The starting design is a 123-residue nanobody that sits against the strands and helices of its target, a PqqD family protein from Sphingobacterium.

Target sequence: MKLRTDLSLRRFGNGYIIVDPGQGQQDISKIYTFNETAVQVWIELQGKEFNVDSVLAVLLDNYEVEEDVAEEDAVRLVKQFEKQGLLF

Starting nanobody: QVQLVESGGGLAQAGGSLRLSCAASGRLSSETLIAWFRQPPGKEREFVAAGNYNGSTTYYADSVKGRFTISRDNAKNTVYLQMNSLKPEDTAVYYCAAIEIYSHDYISGDGYWGQGTQVTVSS

Modelled complex:
Amino acid sequence: MKLRTDLSLRRFGNGYIIVDPGQGQQDISKIYTFNETAVQVWIELQGKEFNVDSVLAVLLDNYEVEEDVAEEDAVRLVKQFEKQGLLF
Amino acid sequence: QVQLVESGGGLAQAGGSLRLSCAASGRLSSETLIAWFRQPPGKEREFVAAGNYNGSTTYYADSVKGRFTISRDNAKNTVYLQMNSLKPEDTAVYYCAAIEIYSHDYISGDGYWGQGTQVTVSS
């Protein structure tokens, strides 16, 4: 799977946002808010083919977290990327 | 649960001004993102402007930069969109939205939406 490459993160106060301008007549503009962890994963995996293990590796490399917790978080984050239409 | 009500729409001439209001009926955190979207006739809803509730950061679509300004009155729990130098292409139903930036999820997309207020700009 790959992250969309047509979107840019922007710092907004203490958080980060992506504004999706939408495409076509049935698409609408959306705003996504990202926490710091989601931003770290987005930046590190941008432009790369990845899977859940790729996300797990990012979490373990950047945070002091137990592997079983990080695995659950990696699965949840990938599901959120898919649900929000952030994969292509 | 928070309810949002837009008001202040109406008819304006090109070059004129309007101020839209977005009143919240519940508590918003200081980290809540308030955003304005618009839907022109026969077109998709598009982003206009956003600001955090504490007012420290704002962001505008290129088409409205320099003409539209977000402001707030925290005592009234209300966010405003000041629209100056109006153009006929600004004609749309305008919506406000409140999105919690710090949620339990890594990514948040939807929040509370108002029902919209019509803005019509004649040439």

Numbering runs sequentially along each chain and follows no antibody scheme. The structures and binding effects described here, however plausible, are computed and have not been measured.

The binder's CDR1 and CDR2 loops gather around target Phe12, while its framework covers target Val19, Ile28, Ser29 and Ile31. CDR3 pairs its backbone with target Thr33 and Asn35 and lays its Tyr106 and Ile107 against a target helix.

## Threonine 57

What does T57L do beside target Phe12? Predicted binding is essentially unchanged, and threonine stays. This CDR2 threonine rests on the aromatic ring, whereas leucine, although more hydrophobic, finds no lasting contact.

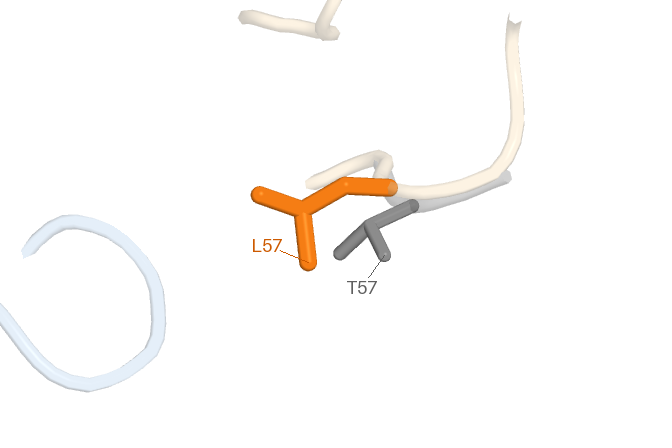
T57L, with the old binder overlaid on the new pose, the old side chain gray and the new orange; target residues, blue in close-ups, are too distant to appear here. Dashes in these pictures mark polar contacts in a single prediction; some don't hold up in repeat predictions, and the text doesn't count them.

## Glycine 51

Is there room in CDR2 for G51S? The mutation is predicted to be tolerated, but without gain, so it is not kept. Glycine and serine both merely graze target Phe12.

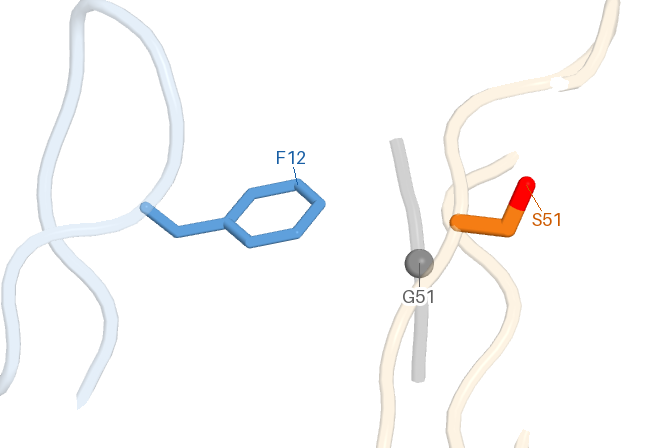
G51S beside target Phe12.

## The hydroxyl of tyrosine 59

What happens when Y59F removes a hydroxyl from CDR2? The calculation is indifferent, and tyrosine remains. Either ring lies against target Phe12, suggesting that the hydroxyl adds little.

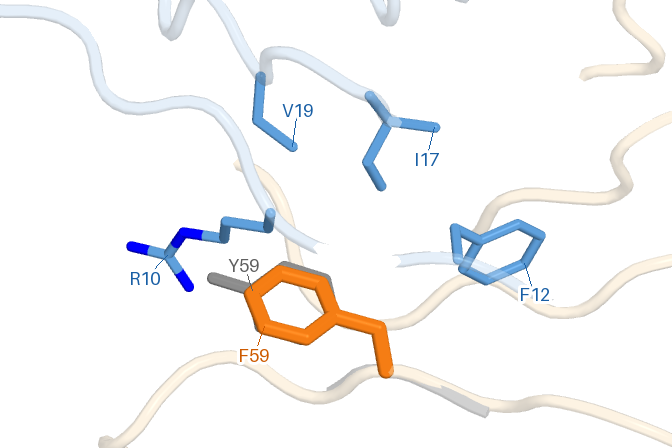
Y59F with target Arg10, Phe12, Ile17 and Val19.

## Positions 52 and 105

How does N52S+D105Y fare, shortening a CDR2 side chain and enlarging one in CDR3? It is disfavored by the calculation and dropped. In the working design, binder Asn52 touches target Phe12, and binder Asp105 hydrogen-bonds to target Gln80. The candidate cannot be placed reliably, so its contacts cannot tell us which mutation is responsible.

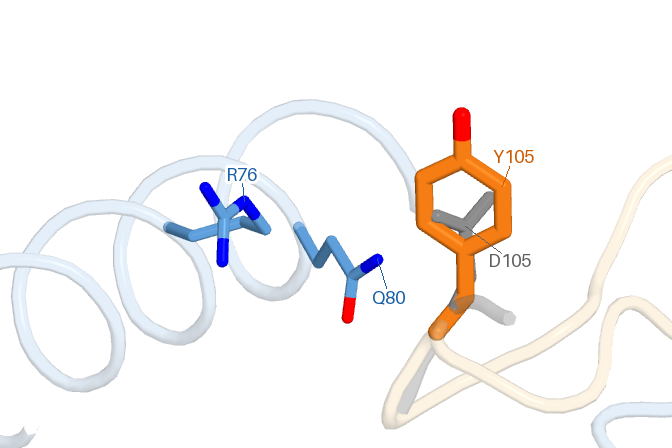
D105Y near target Arg76 and Gln80.

## Positions 59 and 108

What follows when Y59I+S108A puts aliphatic side chains in CDR2 and CDR3? Predicted binding holds level, and neither is retained. Binder Ile59 still meets target Phe12. Binder Ala108 loses serine's additional hydrogen bond to target Thr33 but preserves the backbone pairing, which needs no polar side chain.

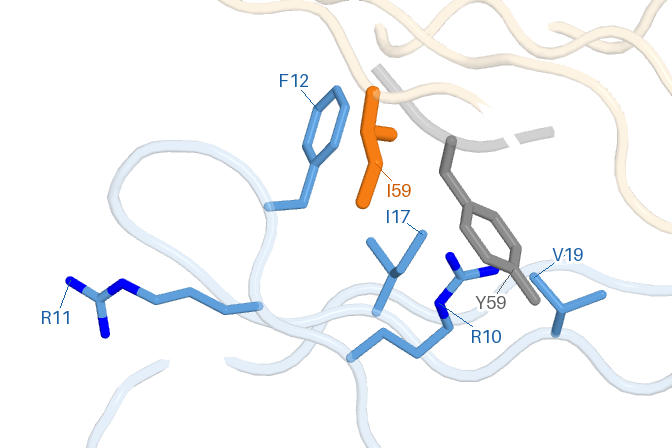
Y59I among target Arg10, Arg11, Phe12, Ile17 and Val19.

## Positions 104 and 105

Does shifting a negative charge along CDR3, through H104E+D105N, matter? The pair is computed to be neutral and is left behind. Binder Glu104, like histidine, only brushes target Arg76 and forms no salt bridge. Binder Asn105 gives up the hydrogen bond to target Gln80, which therefore appears dispensable.

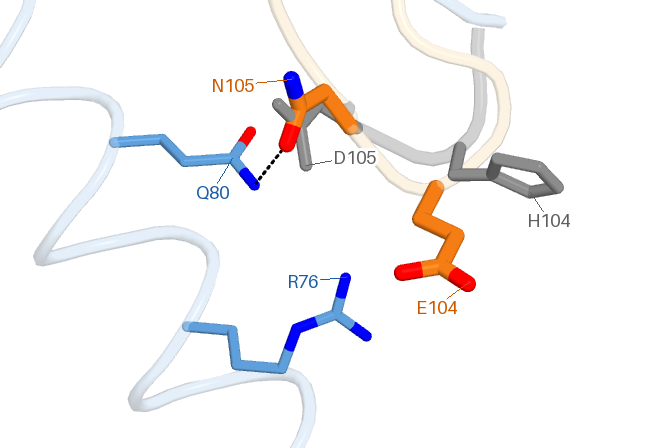
H104E+D105N with target Arg76 and Gln80.

## Serine at 59

What if Y59S removes the ring altogether? Predicted binding is again about the same, so the working design stands. Serine still reaches target Phe12, and the binder's framework Phe47 picks up target Arg10, perhaps making up for the smaller side chain.

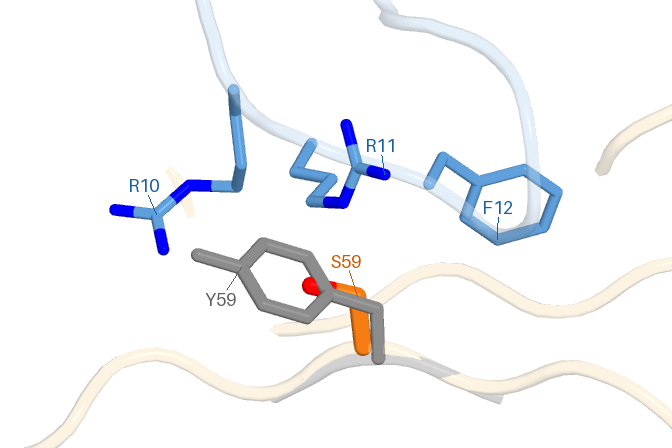
Y59S near target Arg10, Arg11 and Phe12, with the old binder overlaid on the new pose.

## Asparagine at 108

How does S108N suit the stretch of CDR3 that pairs with a target strand? It is favored by the calculation and enters the working design. Asparagine keeps serine's backbone pairing and additional hydrogen bond with target Thr33, while binder Ala50 loses touch with target Phe12. These contacts do not explain the gain.

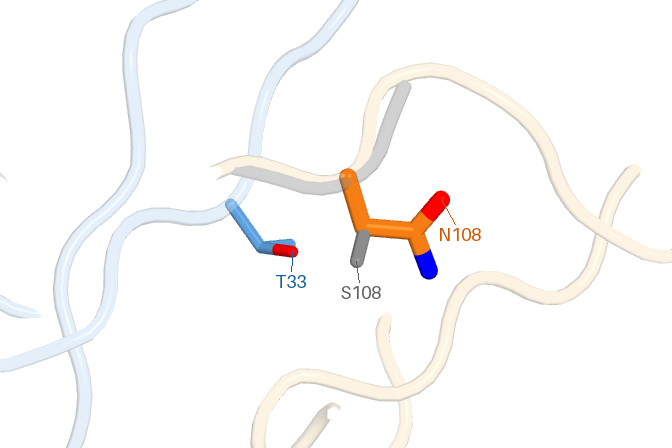
S108N alongside target Thr33.

## Positions 108 and 109

What comes of N108S+G109M, which restores serine and enlarges its neighbor? This candidate is a poorer predicted binder, and the working design keeps Asn108 and Gly109. Methionine lies against target Lys30, Tyr32 and Gln84, where glycine hardly engaged the target, and binder Asp105 gains a salt bridge to target Arg76. However, binder Ser108 retains only the backbone pairing with target Thr33, and binder Phe37 leaves target Lys30. Undoing the previous gain may explain the decline, so methionine's own effect is uncertain.

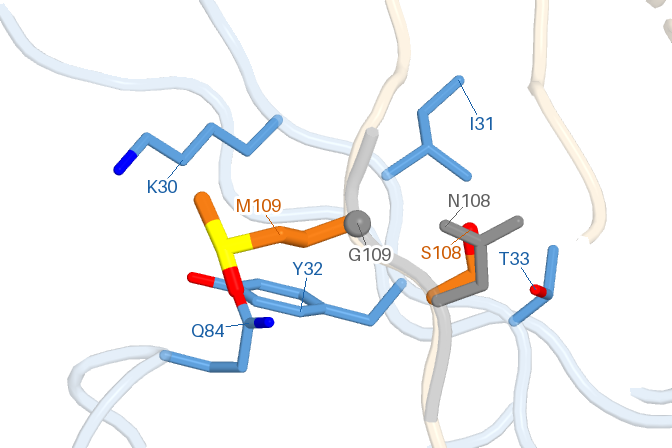
N108S+G109M with target Lys30, Ile31, Tyr32, Thr33 and Gln84.

## Positions 59 and 107

How does the interface respond to Y59Q+I107W? The pair is predicted to be damaging and is discarded. In the working design, Tyr59 now rests on target Arg10 and Val19, and Ile107 fits among target Tyr32, Phe34, Leu77, Phe81 and Leu86. Tryptophan may be too large for that hydrophobic pocket, but the candidate has no dependable pose, and glutamine could also contribute.

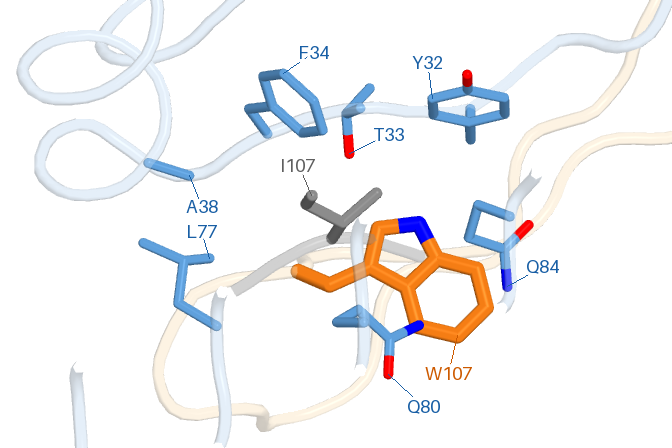
I107W amid target Tyr32, Phe34, Leu77, Gln80 and Gln84.

## Positions 33 and 99

What is the effect of L33V+I99R, in CDR1 and CDR3? Predicted binding is reduced, so neither is carried forward. Binder Leu33 and Ile99 both touch target Ile31, and the leucine also meets target Phe12. Shortening one and charging the other plausibly spoils this nonpolar patch, though the candidate's placement is too uncertain to show it.

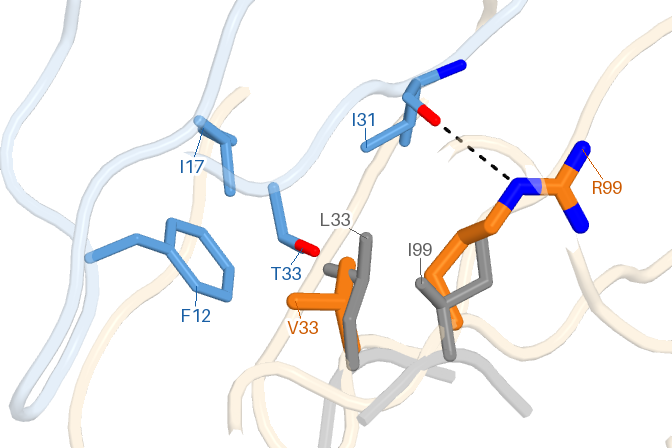
L33V+I99R with target Phe12, Ile17, Ile31 and Thr33.

## Positions 59 and 106

What happens when Y59D+Y106Q exchanges both tyrosines for smaller polar residues? The exchange is computed to be unfavorable, and the tyrosines stay. Binder Asp59 makes a salt bridge with target Arg10, and framework contacts shift. Binder Gln106 still holds target Asn35 and Leu77, but loses tyrosine's contact with target Thr37 and its packing and hydrogen bonds with Asp73, Arg76 and Gln80. Since position 59 accepts several substitutions, the loss along the helix is the likelier cause.

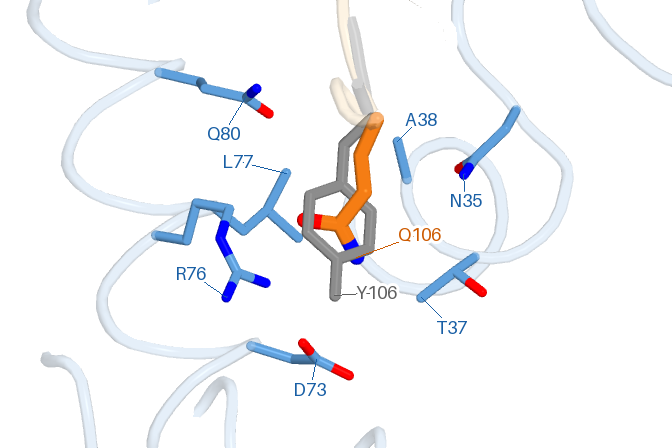
Y106Q facing target Asn35, Thr37, Asp73, Arg76, Leu77 and Gln80.

## Positions 57 and 107

Where does trimming a methyl group from each site, with T57S+I107V, lead? It gives a better predicted binder, which becomes the working design. Binder Ser57 stays on target Phe12 and adds a hydrogen bond to the backbone of target Gly13. Binder Val107 remains in the hydrophobic pocket, trading packing against target Leu77 and Gln80 for Gln84, while binder Asp105 gains a backbone hydrogen bond with target Asn35. The new polar contacts or an easier pocket fit could be responsible; neither mutation is tested alone.

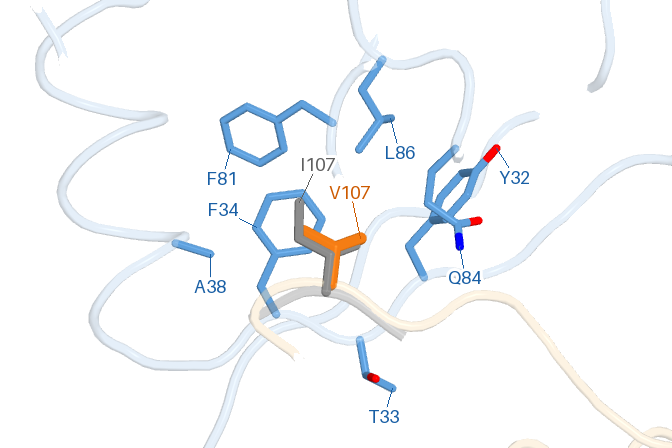
I107V among target Tyr32, Phe34, Phe81, Gln84 and Leu86.

## Positions 101 and 105

Do the conservative CDR3 mutations I101L+D105N make a difference? They leave predicted binding about where it was and are not adopted. Binder Leu101 reaches target Phe12, whereas isoleucine only skimmed target Thr33. Binder Asn105 touches target Gln80 but loses the backbone hydrogen bond with target Asn35. The effects may cancel, or both may be small.

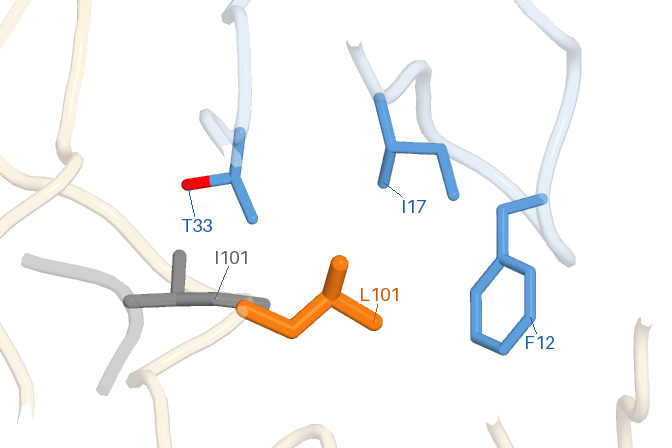
I101L near target Phe12, Ile17 and Thr33, with the old binder overlaid on the new pose.

## Positions 99 and 101

And if that leucine comes with a tryptophan, as I99W+I101L? Predicted binding is greatly improved, and both join the working design. Binder Trp99 keeps isoleucine's contact with target Ile31 and extends to Thr33, while binder Leu101 makes only glancing contacts. Elsewhere, binder Arg45 pairs its backbone with target Ser29 and binder Gly109 gains a backbone hydrogen bond to target Gln84, although binder Tyr59 leaves target Phe12. The broad indole lying across the strand is the likeliest contributor, but no candidate isolates it.

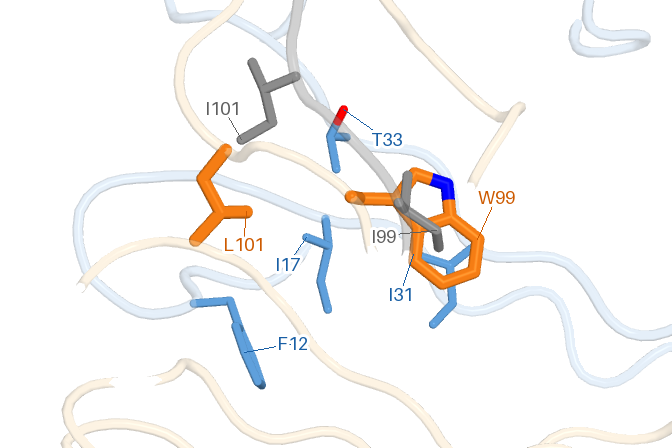
I99W+I101L with target Phe12, Ile17, Ile31 and Thr33.

## Positions 33 and 57

How do the acidic side chains of L33D+S57E suit the surface around target Phe12? They are strongly disfavored by the calculation and rejected. Binder Asp33 keeps target Phe12 but loses Ile17 and Ile31. Binder Glu57 touches target Gly13 without serine's hydrogen bond or its contact with Phe12, and binder Glu31 lets go of target Asn14. Stripping water from carboxylates against a nonpolar surface is costly, which may explain the decline, though each mutation's share is unknown.

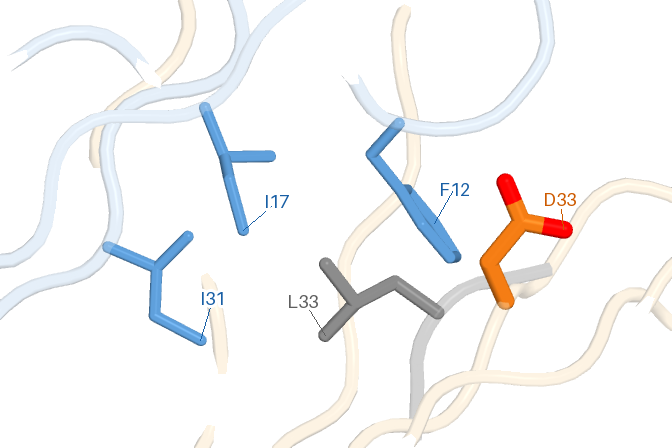
L33D beside target Phe12, Ile17 and Ile31.

## What the target wants

The best design overall carries T57S+I99W+I101L+I107V+S108N. It is a far better predicted binder than the start, with a confidently modelled interface.

Final nanobody: QVQLVESGGGLAQAGGSLRLSCAASGRLSSETLIAWFRQPPGKEREFVAAGNYNGSSTYYADSVKGRFTISRDNAKNTVYLQMNSLKPEDTAVYYCAAWELYSHDYVNGDGYWGQGTQVTVSS

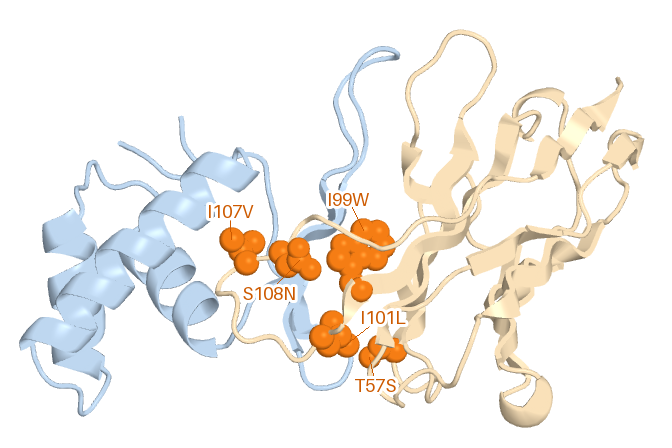
The final complex, with the target pale blue, the binder pale orange and side chains that differ from the start as orange spheres.

The predictions favor hydrophobic cover for the target's strands: binder Leu33 on Phe12, Ile17 and Ile31, and a broad Trp99 over Ile31 and Thr33, supported by framework Phe37 and Phe47. Along the target's helix, they favor a binder tyrosine at 106, which both packs and hydrogen-bonds, and a compact hydrophobic residue such as valine at 107. The CDR3 backbone should stay paired with target Thr33 and Asn35, with asparagine preferred over serine at binder position 108. A small hydrogen-bonding serine appears to suit binder position 57, while 59 is permissive.

The predictions argue against charge at binder positions 33 and 99, a bulky ring at 107, and losing the tyrosine at 106. Each of these cautions is inferred from paired mutations, as are the preferences for Ser57, Trp99 and Val107.